# Designing a minibinder for a Ramlibacter thioesterase family protein

The target is a thioesterase family protein from Ramlibacter.

Target sequence: MLRNALTAGLAFLQPRRPASGEFTCRFRVLPWDVGVRTFKTDRYLAVVESAQVDFVIRAGLLRRFLKEGIGWVNVVQAAHFARPLRLLDAYTVTTRVECADDKHAYASFRFATEAGVHATVLLKTKFKQGRRTIAPRELLGECPSEKPELVQPLDRLG

Starting binder sequence: GIIDLIEDPEDRKMYRELLDTIANRDPYDLDFLDEEYRRPAKEYETAKHYVSKKPTTFTFPAR

Modelled complex:
């Protein structure tokens, strides 16, 4: 809850920008983020939720989502962990919509420190209003339609 | 707090509504899921990889 409150608040203070760019959030690994030694999978996914909230606010989508009751479903979640995040590490999470088709947007969330990339989370996401599926282009504008190798395994899942 | 830094009244209202939504939502809302995603969850995890087909949701209250 605290992470979401801070991330959302800071997002409101940032300029609005097109959904097609990169959106970077800054975090620090806190004591409750680590188990025995390192950042755990469930913590990566919790931070990704905060980055999604940041994206929705800074891409100028929140007003419409609230007014029209638009939500989203993360239908596939995938991650690669190159190196661990450790207690008190300062890190960034960079959100990018890599591509989209008529049903799903495919977004990457890159976790990095000064040492480089620590992890990459990929989400296959569907936007909905009630039972109605909303094409990502209707919300995000034009997105690349070609699916890079990074997202191709997710396309086949779910 | 940080809400005091948000000058626009409509932005303040949206911020409050968003936080209320986050606090009260069910990230596994079956009524929001399409039937095709109401399936046995599959997860795979190693030291280097994680994959999950267990859907998570983010929904706002109906207006």
């Amino acid at each position: 809850m605290l992470r979401n409150a801070l991330t959302a608040g800071l997002a409101f203070l940032q300029p609005r920008r097109p959904a097609s760019g990169e959106f970077t959030c800054r975090f620090r690994v806190l004591p409750w983020d680590v188990g025995v030694r390192t950042f755990k999978t469930d913590r990566y996914l919790a931070v990704v939720e905060s980055a999604q909230v940041d994206f929705v606010i800074r891409a100028g989508l929140l007003r419409r989502f609230l007014k029209e009751g638009i939500g989203w479903v993360n239908v596939v979640q995938a991650a690669h962990f190159a190196r661990p995040l450790r207690l008190l590490d300062a890190y960034t999470v960079t959100t990018r919509v890599e591509c989209a088709d008529d049903k799903h947007a495919y977004a990457s969330f890159r976790f990095a420190t000064e040492a480089g990339v620590h992890a990459t989370v990929l989400l296959k996401t569907k936007f909905k209003q009630g039972r109605r599926t909303i094409a990502p282009r209707e919300l995000l504008g034009e997105c690349p339609s070609e699916k890079p190798e990074l997202v191709q395994p997710l396309d086949r899942l779910g | 707090g940080i809400i005091d830094l948000i000058e626009d009244p409509e932005d303040r209202k949206m911020y409050r509504e968003l936080l209320d939504t986050i606090a009260n939502r069910d990230p596994y809302d079956l009524d929001f899921l399409d039937e095709e995603y109401r399936r046995p969850a599959k997860e795979y995890e190693t030291a280097k990889h994680y994959v999950s087909k267990k859907p998570t949701t983010f929904t706002f209250p109906a207006r």

All structures and binding effects described here are computed predictions, not measurements.

## 1. Binder positions 23 and 47

The variant with glutamate in place of Ala23 and proline in place of Ala47 is predicted to bind about as strongly as the starting design. In the binder's helix, Glu23 rests against target Met1, which alanine only grazes. In a loop, Pro47 stays at the fringe of target Phe81, as alanine does. The starting design remains the current lead.

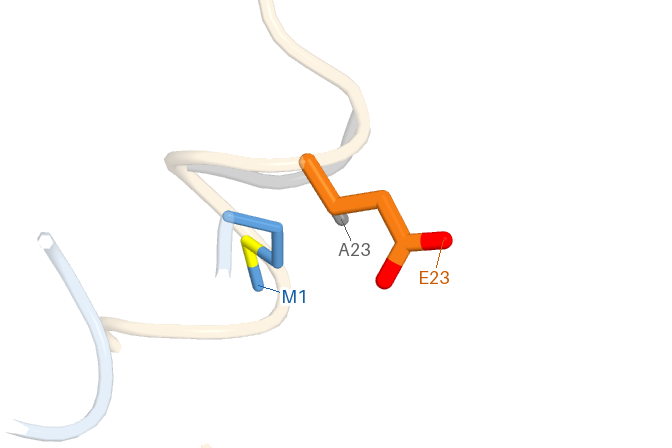
Glutamate in place of Ala23 beside target Met1, with the old side chain gray, the new one orange and target residues blue. Throughout, dashed lines are the polar contacts of just the one model drawn; the text counts only contacts that most of the models share.

## 2. Binder position 50

This variant has valine in place of Tyr50. Predicted affinity worsens. From a binder strand, tyrosine reaches target Thr41, Leu45 and Phe81. Valine keeps the backbone hydrogen bond to target Ala79 but, of those three, touches only Phe81. Binder Glu36 also loses its salt bridge to target Lys126. Reduced packing may contribute to the loss, at least in this sequence context.

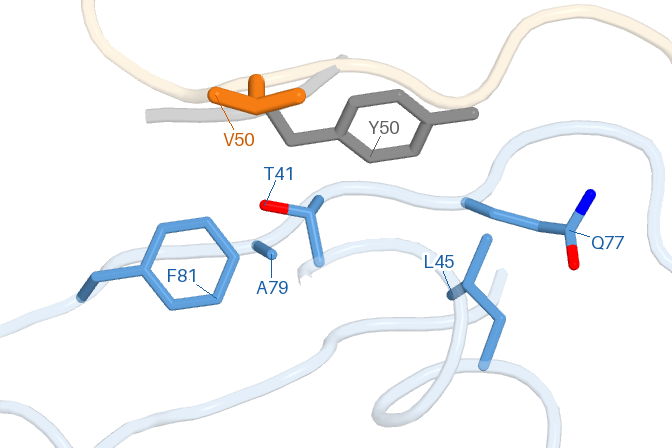
Valine in place of Tyr50, with target Thr41, Leu45, Ala79 and Phe81.

## 3. Binder positions 6 and 48

With glutamine in place of Ile6 and arginine in place of Lys48, the binder's modelled hold loosens. Both sit in loops. Ile6 lies against target Phe12, whereas polar glutamine merely brushes target Leu13. Arg48 preserves the hydrogen bonds to the target backbone at Phe81 and Ala82. The lost hydrophobic contact is the likelier cause, though neither replacement is tested alone.

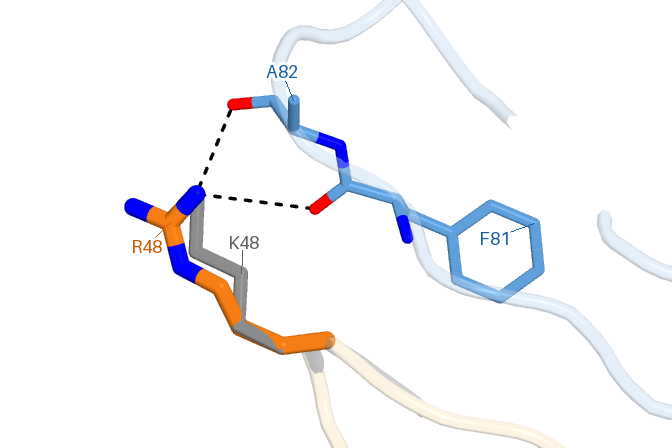
Arginine in place of Lys48, with target Phe81 and Ala82.

## 4. Binder positions 23 and 55

The variant with glutamate in place of Ala23 and aspartate in place of Pro55 is predicted to bind far less strongly than the current lead. Glu23 makes no lasting contact here. The loop proline skims target Val73 and Asn74, while aspartate presses against target Val73 and Val75. Since variant 1 tolerates Glu23, suspicion falls on Asp55, which sets a charge against nonpolar side chains and removes proline's rigidity.

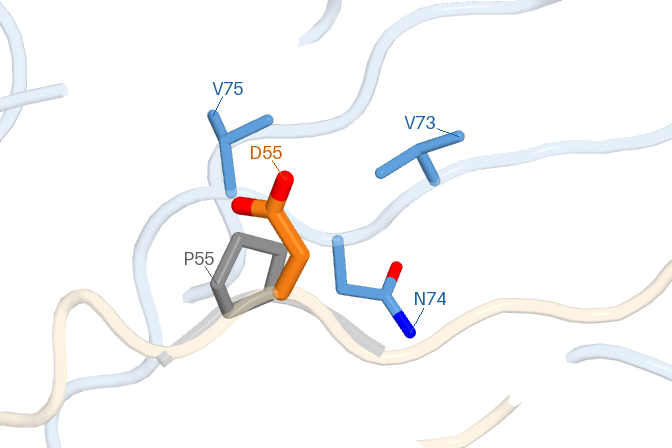
Aspartate in place of Pro55, with target Val73, Asn74 and Val75.

## 5. Binder positions 19 and 48

Next come methionine in place of Leu19 and leucine in place of Lys48. Predicted affinity falls sharply. Met19 keeps the helix's contact with target Ala5. Leu48 gives up the hydrogen bonds to target Phe81 and Ala82 and settles against target Ala78 and Pro153, while binder His49 now bonds to the target backbone at Ala79 and Phe81. This suggests an unfavorable shift in strand pairing, although the two replacements cannot be separated.

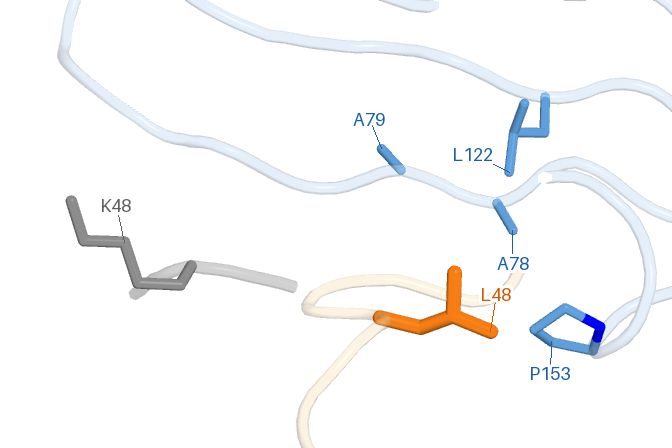
Leucine in place of Lys48 near target Ala78, Ala79 and Pro153, with the old binder laid onto the new pose.

## 6. Binder positions 55 and 63

With serine in place of Pro55 and tyrosine in place of the binder's Arg63, the computed hold loosens. Serine, like proline, makes only glancing contact around target Val73 and Asn74. The terminal arginine lies along target Lys67, which tyrosine scarcely reaches. Either that lost contact or a more flexible loop could be responsible.

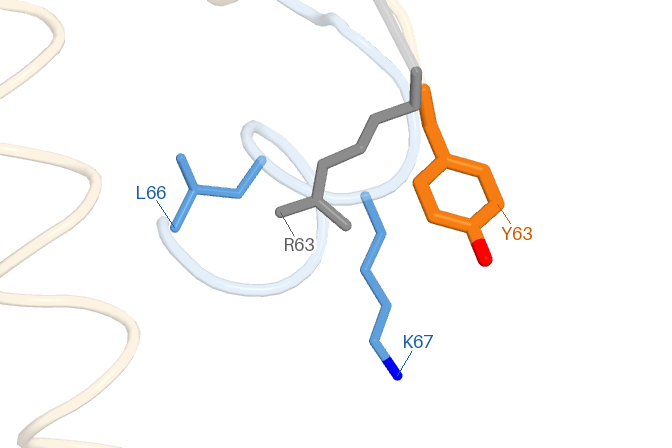
Tyrosine in place of binder Arg63, with target Leu66 and Lys67.

## 7. Binder position 48

The variant with aspartate in place of Lys48 is expected to bind about as strongly as the current lead. The hydrogen bond to target Ala82 disappears, but the backbone pairing with target Phe81 survives. Tolerance of a reversed charge suggests that the main chain does the important work here. The replacement is not carried forward.

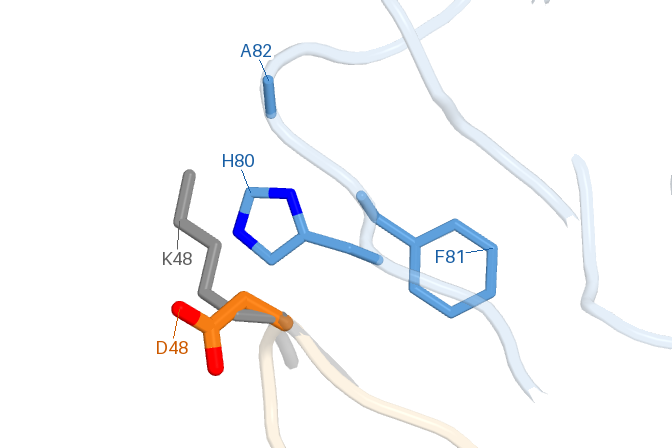
Aspartate in place of Lys48, with target His80, Phe81 and Ala82.

## 8. Binder position 60

This variant has glutamate in place of Phe60. Predicted affinity drops steeply. The loop phenylalanine nestles among target Leu62, Phe65 and Leu66, a hydrophobic patch that would probably compensate a carboxylate poorly for lost water. The variant cannot be placed reliably on the target, so its contacts are unknown. The starting design is still the current lead.

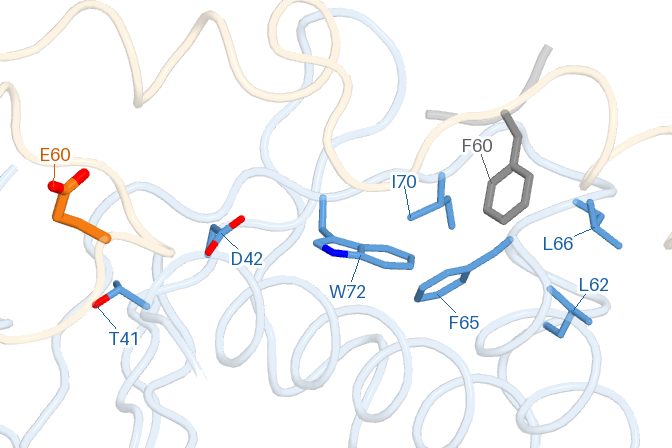
Glutamate in place of Phe60 near target Leu62, Phe65 and Leu66, with the variant laid onto the earlier design's pose.

## 9. Binder positions 25 and 58

With histidine in place of Arg25 and tryptophan in place of Phe58, the modelled hold tightens. In the loop after the helix, His25 trades a salt bridge with target Glu49 for a hydrogen bond and close packing. On a strand, Trp58 keeps the contacts with target Val53 and Trp72 and also reaches Glu49. Better coverage of that glutamate, by either residue, may explain the gain. This variant becomes the current lead.

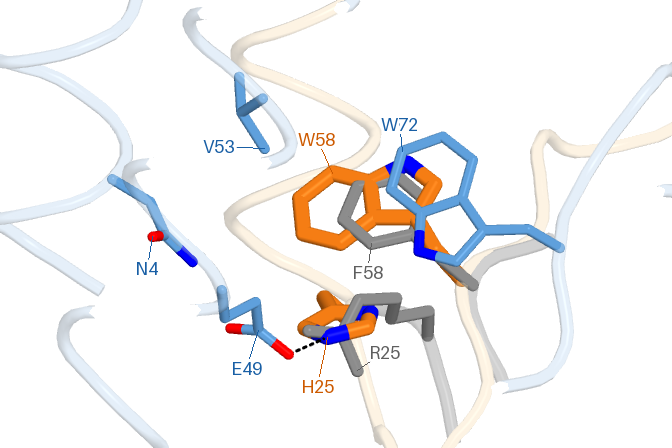
Tryptophan in place of Phe58 and histidine in place of Arg25, with target Glu49, Val53 and Trp72.

## 10. Binder positions 53 and 58

The variant with threonine in place of Lys53 and phenylalanine in place of Trp58 is predicted to bind more strongly than the current lead. The loop lysine leans on target Leu157, while threonine only skirts that area. Phenylalanine retains all of tryptophan's partners, including target Glu49, so the larger ring appears unnecessary. The contacts do not explain the gain. Both replacements are carried forward, alongside His25.

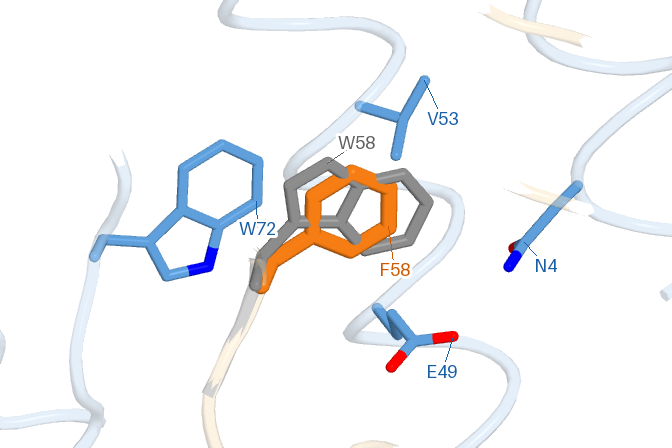
Phenylalanine in place of Trp58, with target Glu49, Val53 and Trp72.

## 11. Binder positions 33 and 48

Here the replacements are tryptophan in place of Leu33 and aspartate in place of Lys48. Predicted affinity is maintained. The loop leucine touches target Val73, whereas tryptophan finds no stable partner. Binder Phe32 and Asp34 lose polar links to target Lys128 and Lys126, respectively, but binder Tyr37 picks up contact with target Val73, perhaps compensating. Asp48 again keeps its backbone pairing. The current lead stands.

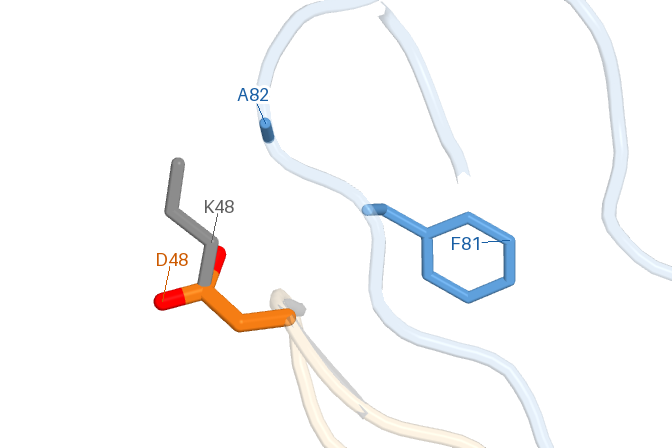
Aspartate in place of Lys48, with target Phe81 and Ala82.

## 12. Binder positions 15 and 25

With phenylalanine in place of Tyr15 and arginine in place of His25, the computed hold loosens. On the helix, Phe15 still covers target Ala8, Gly9 and Phe12, but lacks the hydroxyl to bond with the backbone of target Ala5. Arg25 restores the salt bridge to target Glu49 at the expense of histidine's packing. Either change could account for the decline.

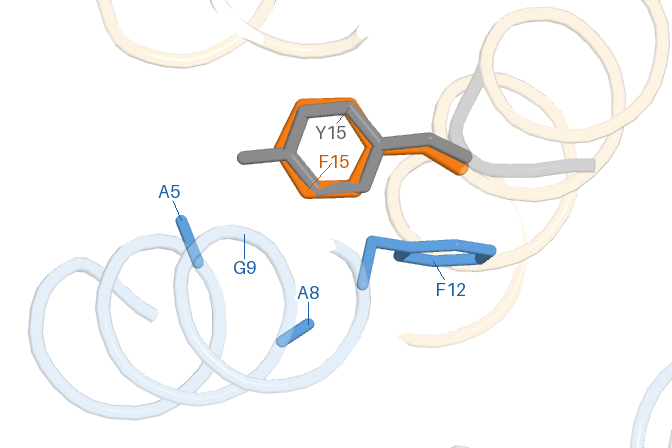
Phenylalanine in place of Tyr15, with target Ala5, Ala8, Gly9 and Phe12.

## 13. Binder positions 22 and 60

The variant with valine in place of Ile22 and alanine in place of Phe60 is predicted to bind less strongly than the current lead. Valine preserves the helix's contacts with target Met1 and Asn4. Alanine is too short to cover target Leu62, Phe65 and Leu66. Read alongside variant 8, this points to the missing ring as the probable cause.

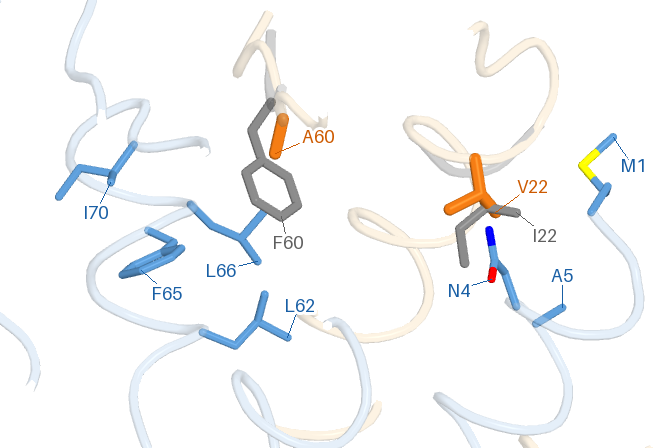
Alanine in place of Phe60 and valine in place of Ile22, with target Met1, Asn4, Leu62, Phe65 and Leu66.

## 14. Binder position 37

This variant has glutamate in place of Tyr37. Predicted affinity improves. The loop tyrosine rests on target Val75 and Lys126. Glutamate instead touches target Val73 and forms salt bridges with target Lys126 and Lys128, while binder Glu36 gains one with target Lys103. A more acidic loop appears to complement this cluster of lysines. The variant becomes the current lead.

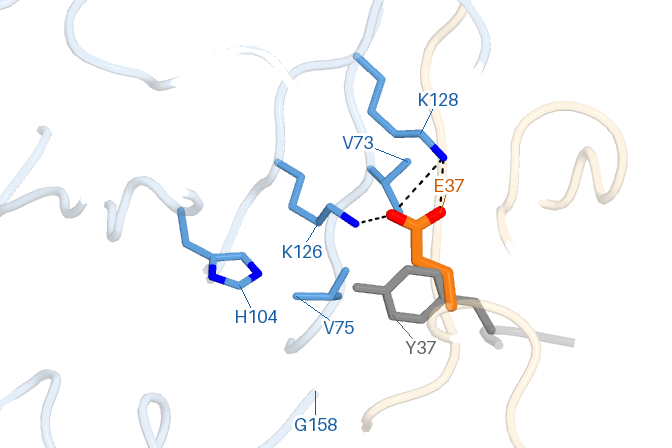
Glutamate in place of Tyr37, with target Val73, Val75, Lys126 and Lys128.

## 15. Binder positions 11 and 53

With phenylalanine in place of Asp11 and histidine in place of Thr53, the modelled hold loosens greatly. On the helix, Phe11 meets target Phe12, as aspartate does. His53 sits against target Leu157, which threonine hardly reaches, and binder Glu36 loses its salt bridge to target Lys103. These modest changes do not readily explain so large a loss.

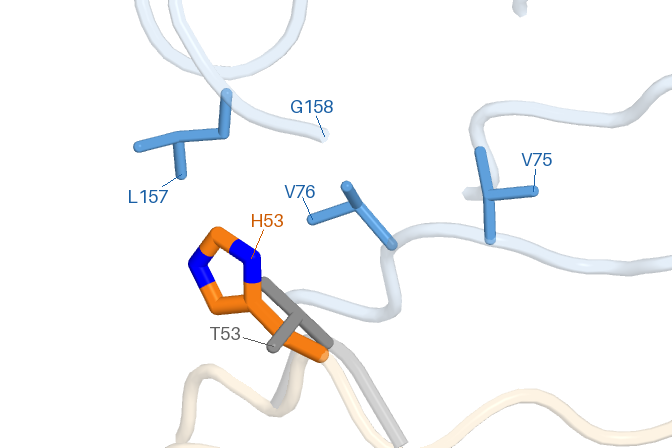
Histidine in place of Thr53, with target Val75, Val76, Leu157 and Gly158.

## 16. Binder positions 47 and 50

The variant with proline in place of Ala47 and valine in place of Tyr50 is expected to bind about as strongly as the current lead. Pro47 stays peripheral. Val50 again loses target Thr41 and Leu45 while keeping its backbone bond to target Ala79. The contrast with variant 2 suggests that the cost depends on context, whether the proline or the replacements adopted since. The current lead is retained.

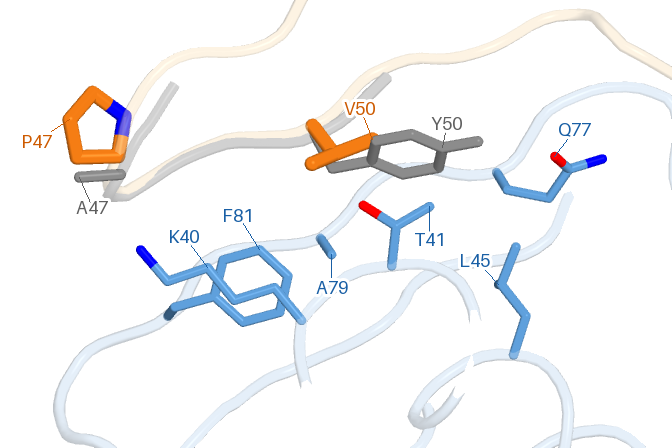
Valine in place of Tyr50 and proline in place of Ala47, with target Thr41, Leu45, Ala79 and Phe81.

## 17. Binder positions 47 and 48

Here the replacements are proline in place of Ala47 and aspartate in place of Lys48. Predicted affinity is maintained. Proline, like alanine, just grazes target Phe81. Asp48 drops the bond to target Ala82 but still pairs with the Phe81 backbone, consistent with its earlier tolerance. Neither replacement is carried forward.

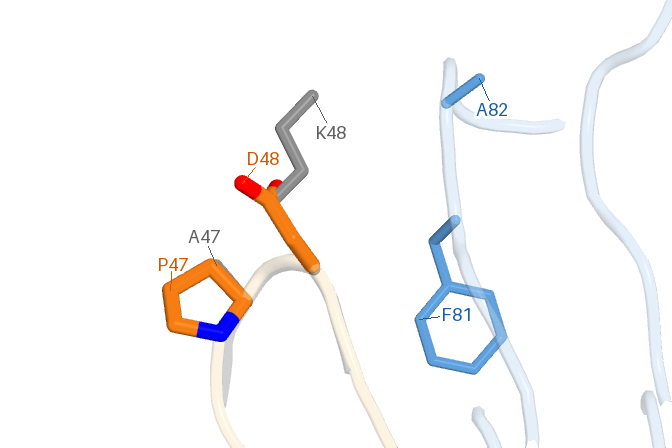
Aspartate in place of Lys48 and proline in place of Ala47, with target Phe81 and Ala82.

## What the target wants from a binder

The best design is variant 14, predicted to bind far more strongly than the start, with a confidently modelled interface. It carries histidine in place of Arg25, glutamate in place of Tyr37 and threonine in place of Lys53.

Final binder sequence: GIIDLIEDPEDRKMYRELLDTIANHDPYDLDFLDEEERRPAKEYETAKHYVSTKPTTFTFPAR

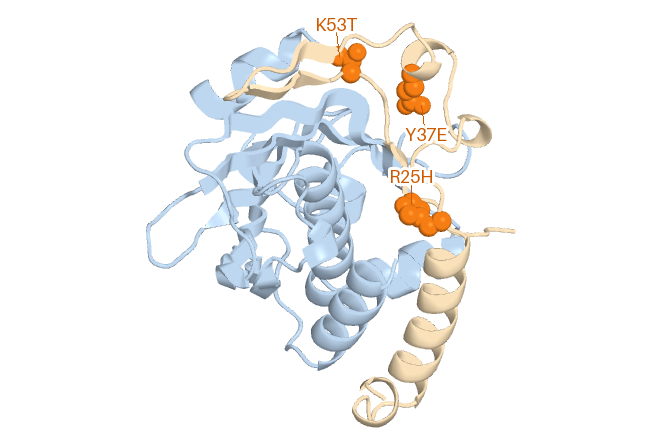
The final complex, with the target pale blue, the binder pale orange and side chains that differ from the start as orange spheres.

The predictions favor hydrophobic coverage of the target's helices. The clearest case is a large nonpolar side chain at binder position 60, against target Leu62, Phe65 and Leu66. Binder Phe58 suffices against target Val53 and Trp72, while binder Ile6, Met14 and Tyr15 gather around target Phe12.

They also favor an acidic loop, with binder Asp34, Glu36 and especially Glu37 facing target Lys103, Lys126 and Lys128. Histidine at binder position 25, beside target Glu49, and a small threonine at position 53 appear preferable, though both are tested only in combination.

Backbone hydrogen bonds from binder positions 48 to 58 run along the target from Trp72 to Phe81, and seem worth preserving. Binder position 48 accepts lysine or aspartate, and tyrosine is the safer choice at 50.

The predictions argue against glutamate at binder position 60. Less certainly, because the replacements come in pairs, they disfavor alanine there, glutamine at 6, leucine at 48, loss of proline at 55, and phenylalanine at 11 combined with histidine at 53.